User: The target is a TetR-family transcriptional regulator from Actinomycetes: MHHRLETRPEENRAGRFEQVGRRGLAALSMDDLAATAGVSRATQYRLFPGKPALFGAQIQAFSPWEPVADVLAAMPHAAPEDVMPAVARAIATAMDGRAGLLLRVVFELLDGDPDTAEGMRRSMTRGLPDLIGYLTGQMRAGRLRPMHPVLAFQLLAGPIVVHLLTQSLAEPLAGFDAPPDAPIDEIAQAWLRAMAPSADPDAIQDCN

The starting design is a 78-residue minibinder: SSSSEIFALAAFLIIQTYGVLAAFAKDKDEAKKILKDKKSALKKAFKASGGSPRIRRMYKNAKRILDAENEVILKSFD

A model of the two together, with the target as the first chain:
Amino acid sequence: MHHRLETRPEENRAGRFEQVGRRGLAALSMDDLAATAGVSRATQYRLFPGKPALFGAQIQAFSPWEPVADVLAAMPHAAPEDVMPAVARAIATAMDGRAGLLLRVVFELLDGDPDTAEGMRRSMTRGLPDLIGYLTGQMRAGRLRPMHPVLAFQLLAGPIVVHLLTQSLAEPLAGFDAPPDAPIDEIAQAWLRAMAPSADPDAIQDCN
Amino acid sequence: SSSSEIFALAAFLIIQTYGVLAAFAKDKDEAKKILKDKKSALKKAFKASGGSPRIRRMYKNAKRILDAENEVILKSFD
């Protein structure tokens, strides 16, 4: 198996991520994914039920949204620099050991499965709306750069889910000697750097 | 099937990772270049998948997600 992603190349400086990411993702192929067929077979370990209603209940029971809501309620006045790593850890902790469920959710959502969509809707009665409200408020206060708050959420949660789905896969394909030490905290810090407000004082008044 | 699951994983990885790179690009022109590569990568993954009816349905759904996300990403530079 060949290294498909560059291991900490000279492009690891923040201003160079664009080129490494673009080239690395373009090199990812179906042949490489087929070589990881064991990852798909490893979903046998997953908690996929034989019945759709039980699968929906598993989505609801292992949802990160209650833990996320708890973090936000516990930190009502904290800055994004403290809140967002805690949110990221809450998402990751809720999903830890659930790679099979995550993969099944991705598969069924792309397949257009209505029970999966309903299970996700039921799991999002709290937590996600609270987080969207927090992000919106921090952007209006000038502590985060302006962005559609759903997109801002996706830019945090997406990499966390990608990490959780691919962590056993990435080491063999990418040739890394060891897993990253604090991957969730690193993702959250990268998000915070990207979401940092403009140094221009006038940008604060241009949130909407 | 196994090939459908592999395609779903590939499509998700492409959408999420290219989306992040484009959203945090230095300007809109760079984001557009990344998003063009995103579309190309998804199409390549689809062509490699063998094209079963299920995979074709998944590709259509993935394209809808991709197009909606790309629009929001590009607007974030306005």
């Amino acid at each position: 198996m060949h290294h498909r992603l560059e291991t900490r190349p000279e492009e690891n400086r923040a201003g160079r991520f664009e080129q490494v990411g673009r080239r690395g993702l373009a090199a990812l192929s179906m042949d490489d994914l087929a070589a990881t067929a064991g990852v798909s077979r490893a979903t046998q370990y997953r908690l996929f039920p034989g019945k759709p209603a039980l699968f929906g209940a598993q989505i609801q029971a292992f949802s990160p949204w209650e833990p996320v809501a708890d973090v936000l309620a516990a930190m009502p006045h904290a800055a994004p620099e403290d809140v967002m790593p805690a949110v990221a850890r809450a998402i990751a902790t809720a999903m830890d050991g659930r790679a099979g469920l995550l993969l099944r959710v991705v598969f069924e959502l792309l397949d257009g499965d209505p029970d999966t969509a309903e299970g996700m809707r039921r799991s999002m009665t709290r937590g996600l709306p609270d987080l969207i409200g927090y992000l919106t408020g921090q952007m209006r206060a000038g502590r985060l750069r302006p962005m559609h708050p759903v997109l801002a959420f996706q830019l945090l949660a997406g990499p966390i889910v990608v990490h959780l789905l691919t962590q056993s896969l990435a080491e063999p394909l990418a040739g890394f000697d060891a897993p990253p030490d604090a991957p969730i905290d690193e993702i959250a810090q990268a998000w915070l750097r990207a979401m940092a407000p403009s140094a221009d004082p006038d940008a604060i008044q241009d949130c909407n | 099937s196994s090939s459908s699951e592999i395609f779903a994983l590939a499509a998700f990885l492409i959408i999420q990772t290219y989306g992040v790179l484009a959203a945090f690009a230095k300007d809109k022109d760079e984001a557009k270049k990344i998003l063009k590569d995103k579309k190309s990568a998804l199409k390549k993954a689809f062509k490699a998948s063998g094209g079963s009816p299920r995979i074709r349905r998944m590709y259509k759904n993935a394209k809808r997600i991709l197009d909606a996300e790309n629009e929001v990403i590009l607007k974030s530079f306005d």

Where do they meet?

Expert: The binder's first helix lies along a mostly hydrophobic target surface that includes Phe107, Leu155 and Val162. Its third helix reaches target Leu110, Asp111, His148 and Leu151. All structures and binding outcomes here are computed predictions, not measurements. Each round makes replacements in the binder and is compared with the baseline, the best design so far.

User: Tell me whether Leu21Gln/Ala62Met affects how the binder binds the target.

Expert: It seems to: predicted binding weakens sharply, and no reliable pose emerges. Leu21 in the first helix has no stable target contact, and Ala62 in the third only grazes target Leu110. Those contacts don't explain the loss, though the binder's own packing might suffer.

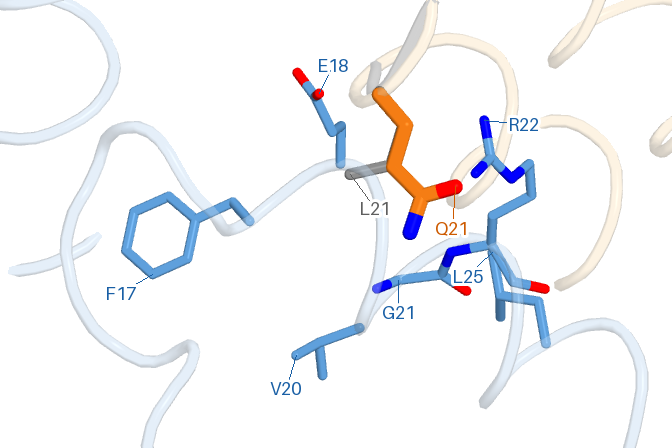
Leu21Gln overlaid on the baseline pose near target Glu18, Gly21 and Leu25, with the old side chain gray, the new one orange and target residues blue. Each close-up shows one of several predicted models, with close polar atoms joined by dashes; only those that persist from model to model count as bonds in the text.

User: What is the expected binding outcome of Gln16Asn/Lys38Gln/Glu69Trp?

Expert: Probably improved binding, and this becomes the baseline. Glu69 in the third helix only brushes target Gln154, whereas Trp69 rests against Val150, Leu151 and Gln154. Position 16 keeps its contact with target Val162, and position 38 stays off the interface. A broad ring covering hydrophobic surface is a plausible cause, but the replacements aren't tested separately.

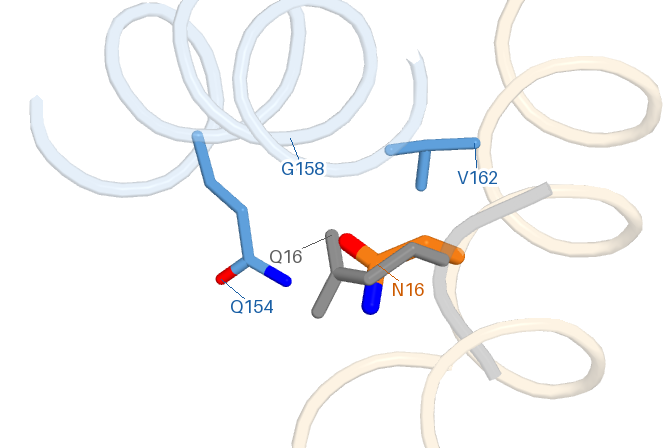
Gln16Asn with target Gln154, Gly158 and Val162.

User: Can you tell me whether Ala8Phe improves or worsens binding to the target?

Expert: It is predicted to worsen it greatly, leaving no dependable pose. Ala8 in the first helix sits against target Phe107, where there is probably no room for another ring.

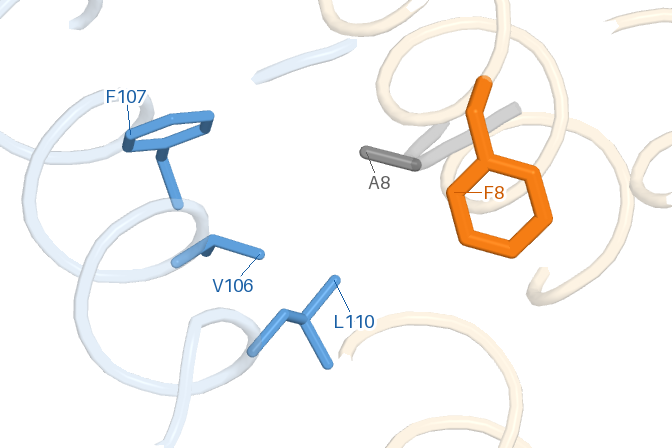
Ala8Phe with target Val106, Phe107 and Leu110.

User: Tell me whether Leu13Gln/Ala25Leu affects binding.

Expert: It seems to: modelled binding weakens. Leu13 in the first helix touches target Val162 and Thr166, while Gln13 keeps only Val162. Loop position 25 makes no lasting contact either way. The binder shifts, and its Trp69 loses target Val150. A polar amide may suit this patch less well than leucine.

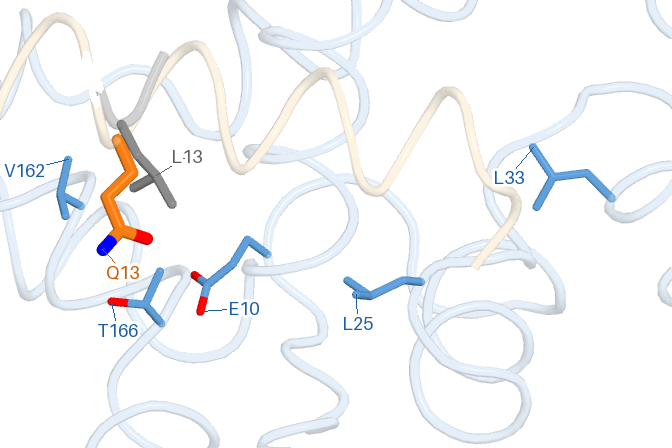
Leu13Gln with target Leu25, Val162 and Thr166.

User: What is the expected outcome of Ala25Arg/Val72Ile?

Expert: Probably diminished binding. Val72 in the third helix meets target His148 and Leu151, but Ile72 holds only Leu151 as the pose moves. Arg25 finds no steady partner. The lost histidine contact may matter, although the loop replacement could contribute too.

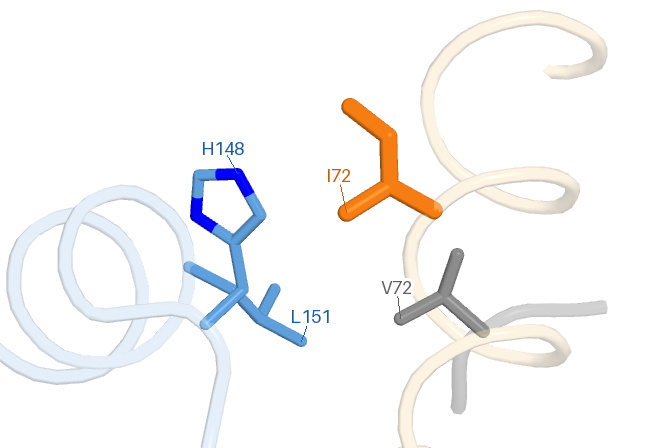
Val72Ile with target His148 and Leu151.

User: Does Glu5His/Phe24Lys improve or worsen binding?

Expert: It worsens it severely in the prediction, and the binder's placement becomes uncertain. In the baseline's first helix, Glu5 leans on target Phe107 and Phe24 on target Leu155 and Ala194. Putting a charge on that hydrophobic patch is the likelier problem, though His5 isn't cleared.

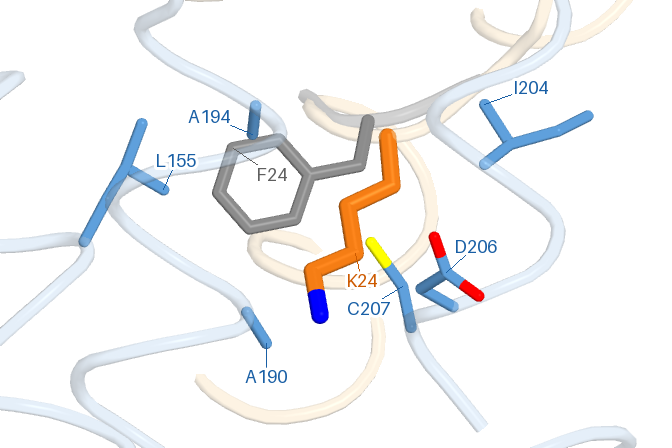
Phe24Lys overlaid on the baseline pose near target Leu155 and Ala194.

User: Tell me whether Arg57Lys/Asn61Ser/Ala62Arg affects binding.

Expert: It seems to: predicted binding falls steeply, with no trustworthy pose. Arg57 forms a salt bridge with target Asp111 and hydrogen-bonds to its backbone, while Asn61 bonds to the backbone of target Leu110. Lysine keeps the charge but lacks arginine's spread of donors, and serine may be too short. Arg62 also adds bulk near Leu110, so the cause is unresolved.

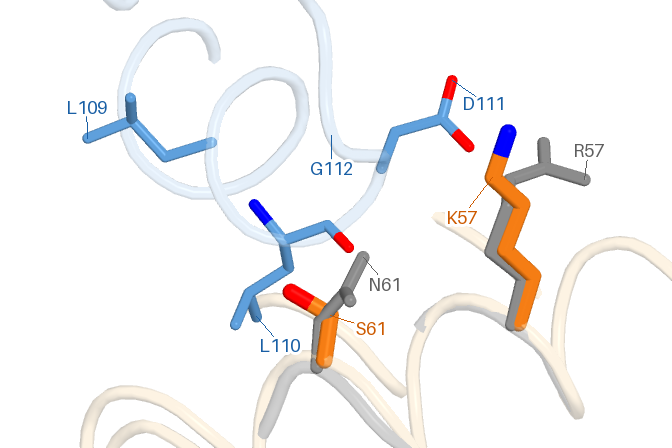
Arg57Lys and Asn61Ser overlaid on the baseline pose near target Leu110 and Asp111.

User: What is the expected outcome of Ala10Ser/Ala23Val?

Expert: Probably diminished binding, and the pose is left in doubt. Ala10 hardly reaches target Leu33, while Ala23 fits against target Leu155. Valine may crowd that fit, and both new residues favor helix less than alanine does.

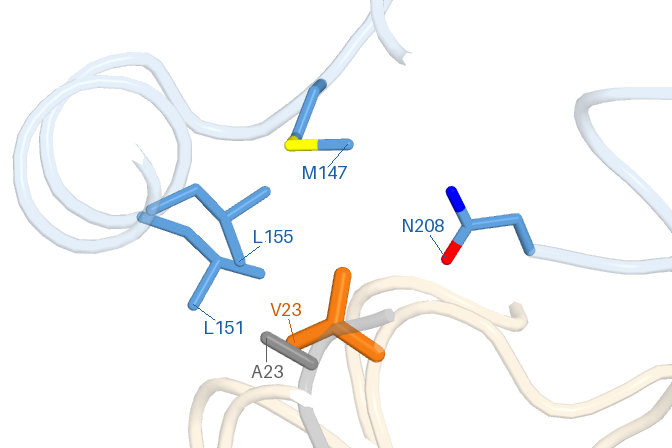
Ala23Val with target Met147, Leu151 and Leu155.

User: Can you tell me whether Arg54Leu improves or worsens binding?

Expert: It is predicted to worsen it. Arg54 in the third helix lies against target Phe107 and Asp111, forming a salt bridge with the latter. Leu54 retains only Phe107, the pose shifts, and binder Met58 also loses Asp111. The carboxylate probably needs a polar partner here.

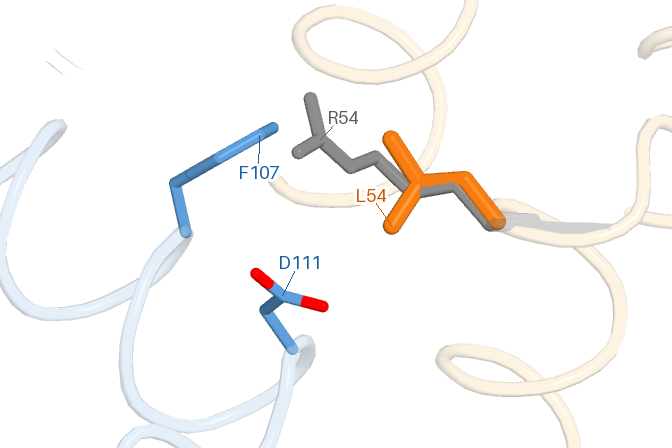
Arg54Leu with target Phe107 and Asp111, the old binder overlaid on the new pose.

User: Tell me whether Leu9Val affects binding.

Expert: It seems to: computed binding weakens. Leu9 in the first helix spans target Thr36 and Leu103, but Val9 touches only Leu103. Both are hydrophobic, so reach is the likely difference.

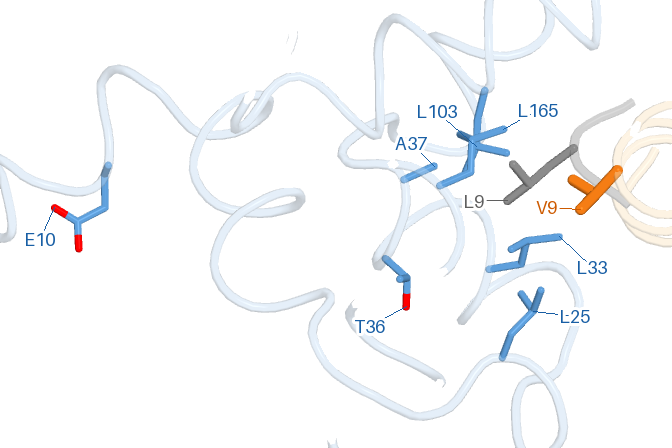
Leu9Val with target Thr36 and Leu103.

User: What is the expected outcome of Arg57Glu?

Expert: Probably much diminished binding, with no credible pose. Glutamate can supply neither the salt bridge nor the backbone hydrogen bond to target Asp111, and it likely repels that residue. As a lone replacement, it shows how sensitive position 57 is.

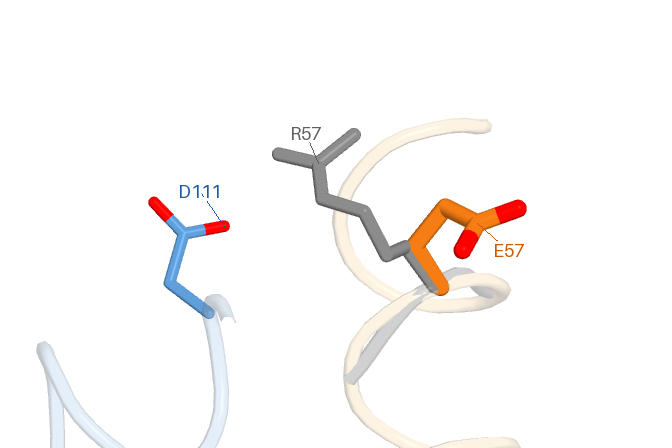
Arg57Glu overlaid on the baseline pose beside target Asp111.

User: Does Phe12Leu improve or worsen binding?

Expert: It worsens it, according to the prediction. Phe12 in the first helix nestles among target Val106, Val161, Val162 and Leu165, whereas Leu12 keeps only Val106. The smaller side chain apparently leaves this hydrophobic pocket underfilled.

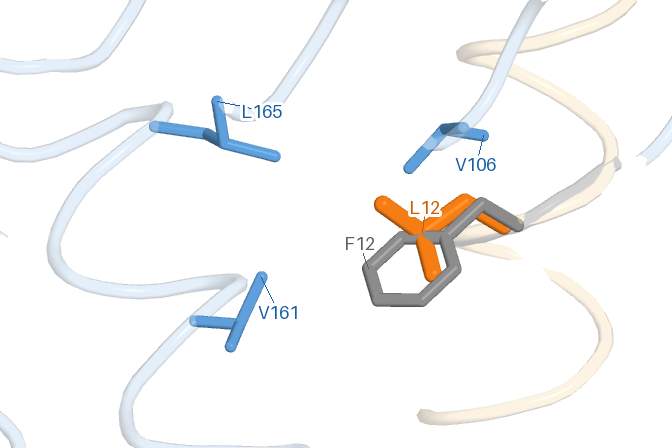
Phe12Leu with target Val106, Val161 and Leu165, the old binder overlaid on the new pose.

User: Tell me whether Asn16Ser/Asn61Phe affects binding.

Expert: It seems to: predicted binding drops heavily, and no pose can be trusted. Asn16 touches target Val162, which the shorter serine may miss. Phenylalanine is bulky and cannot make Asn61's hydrogen bond to the target Leu110 backbone. Either replacement could be responsible.

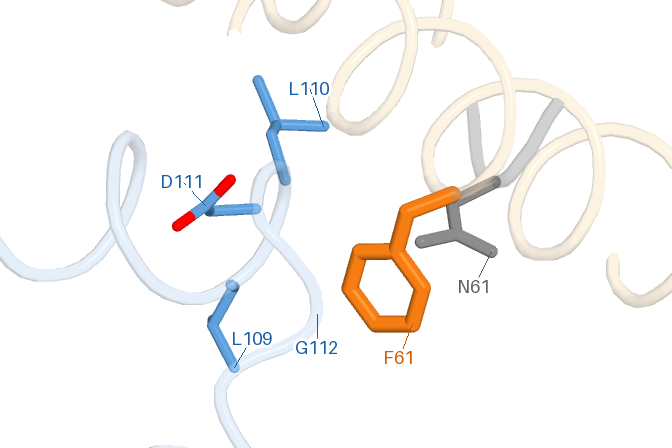
Asn61Phe with target Leu110, Asp111 and Gly112.

User: What is the expected outcome of Gly19Asn/Arg54Gln?

Expert: Probably much improved binding, making this the new baseline. Gln54 trades the salt bridge for a hydrogen bond to target Asp111 and leaves Phe107. Position 19 skims target Leu155 before and after, and binder Phe12 loses target Val162. These contacts don't explain so large a gain. Unlike leucine, glutamine remains a polar partner for Asp111, and replacing glycine may steady the first helix, but neither effect is isolated.

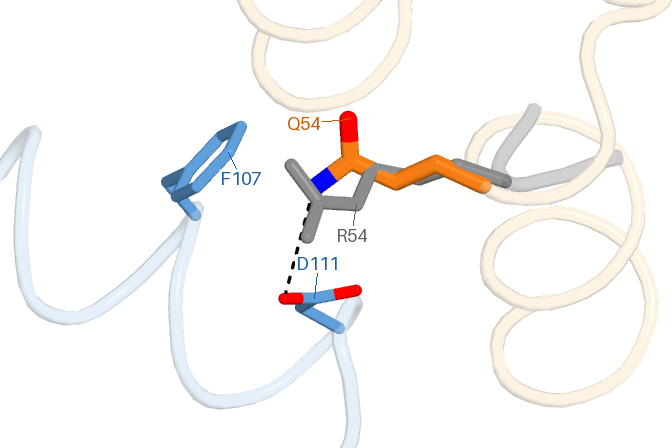
Arg54Gln with target Phe107 and Asp111.

User: Can you tell me whether Ala8Gly/Leu13Ala improves or worsens binding?

Expert: It is predicted to worsen it substantially. Gly8 loses target Phe107 and only grazes Val106 and Leu110, while Ala13 still touches target Val162. The binder shifts: its Leu9, Phe12 and Asn16 gain target Leu165, Val162 and Gly158 respectively, and its Gln54 no longer presses against Asp111. The gains may not offset the lost hydrophobic bulk and glycine's flexibility.

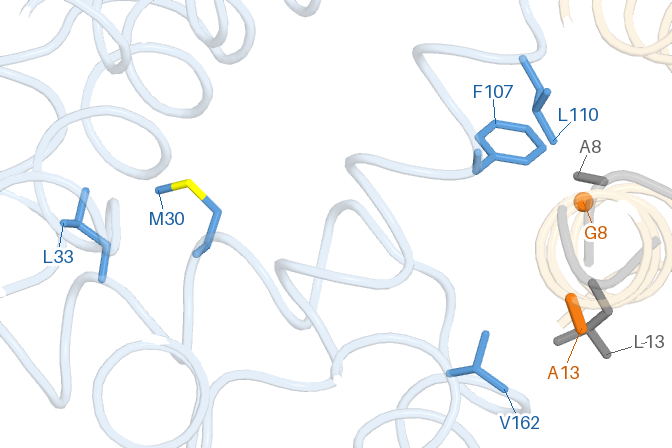
Ala8Gly and Leu13Ala with target Phe107, Leu110 and Val162.

User: Tell me whether Gln54His/Arg57His affects binding.

Expert: It seems to: modelled binding weakens greatly. His54 keeps a hydrogen bond to target Asp111 and adds contact with Phe107. His57 still touches Asp111, but without the salt bridge or backbone bond. That points to position 57, where histidine is shorter and mostly neutral, though His54 may share the blame.

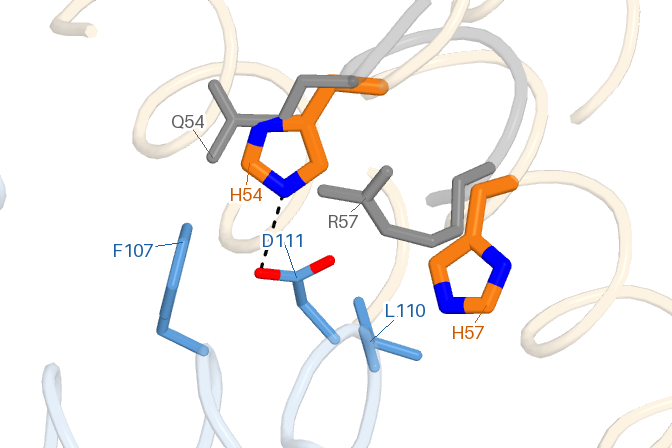
Gln54His and Arg57His with target Phe107, Leu110 and Asp111.

User: What is the expected outcome of Val72Leu?

Expert: Probably improved binding, so it joins the baseline. Leu72 keeps both target His148 and Leu151, unlike the earlier isoleucine. As the pose adjusts, binder Phe12 regains target Val162 and binder Phe24 loses target Met195. With the partners at position 72 unchanged, leucine's shape or stronger helix preference may explain the gain.

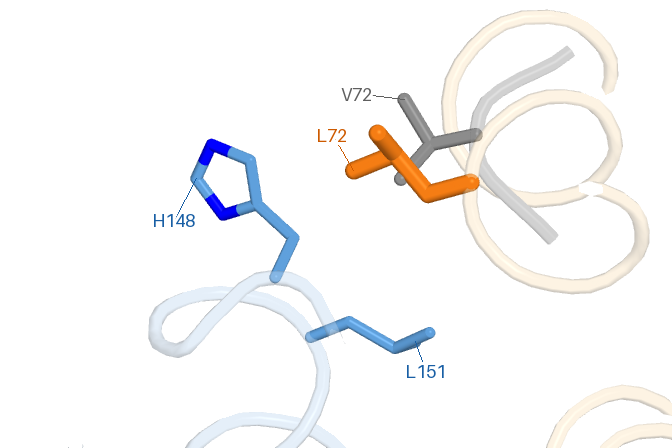
Val72Leu with target His148 and Leu151.

User: Does Glu5Gln improve or worsen binding?

Expert: Neither; it looks neutral in the prediction, and the baseline stays. Both side chains lean on target Phe107, suggesting the charge is dispensable. The pose shifts, bringing binder Ile6, Leu13 and Leu21 against target Ala34, Leu25 and Glu18 respectively, with no evident benefit.

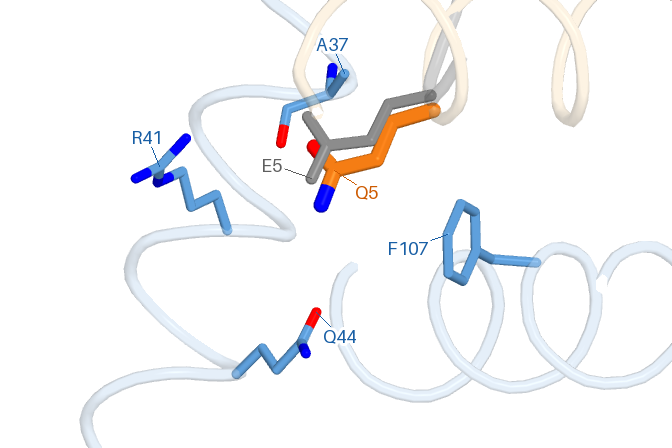
Glu5Gln with target Arg41, Gln44 and Phe107, the old binder overlaid on the new pose.

User: Which design is best overall?

Expert: The one carrying Gln16Asn/Gly19Asn/Lys38Gln/Arg54Gln/Glu69Trp/Val72Leu. It has a confidently modelled interface and is predicted to bind far better than the start: SSSSEIFALAAFLIINTYNVLAAFAKDKDEAKKILKDQKSALKKAFKASGGSPQIRRMYKNAKRILDAWNELILKSFD

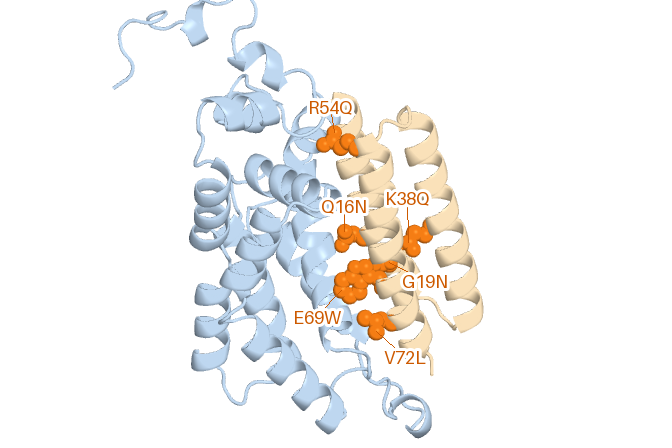
The whole final complex, with the target pale blue, the binder pale orange and side chains that differ from the start as orange spheres.

User: What does this target want from a binder?

Expert: The predictions favor a closely fitted hydrophobic face on the first helix. That means alanine at 8 against target Phe107, leucine's reach at 9 toward Leu103, and phenylalanine at 12 in the pocket around Val106 and Val161. Paired replacements also suggest keeping Leu13 by target Val162, and Ala23 and Phe24 by target Leu155.

On the third helix, they favor hydrogen-bond donors around target Leu110 and Asp111: arginine at 57, asparagine at 61, and a polar residue at 54, glutamine in the best design. Farther along, they favor Leu72 against target His148 and Leu151, and probably Trp69 over Val150 and Leu151.

They disfavor a bulky ring at 8, smaller side chains at 9 or 12, leucine at 54 and a negative charge at 57. Polar or charged residues at 13 and 24 also look risky, though that evidence comes from combined replacements.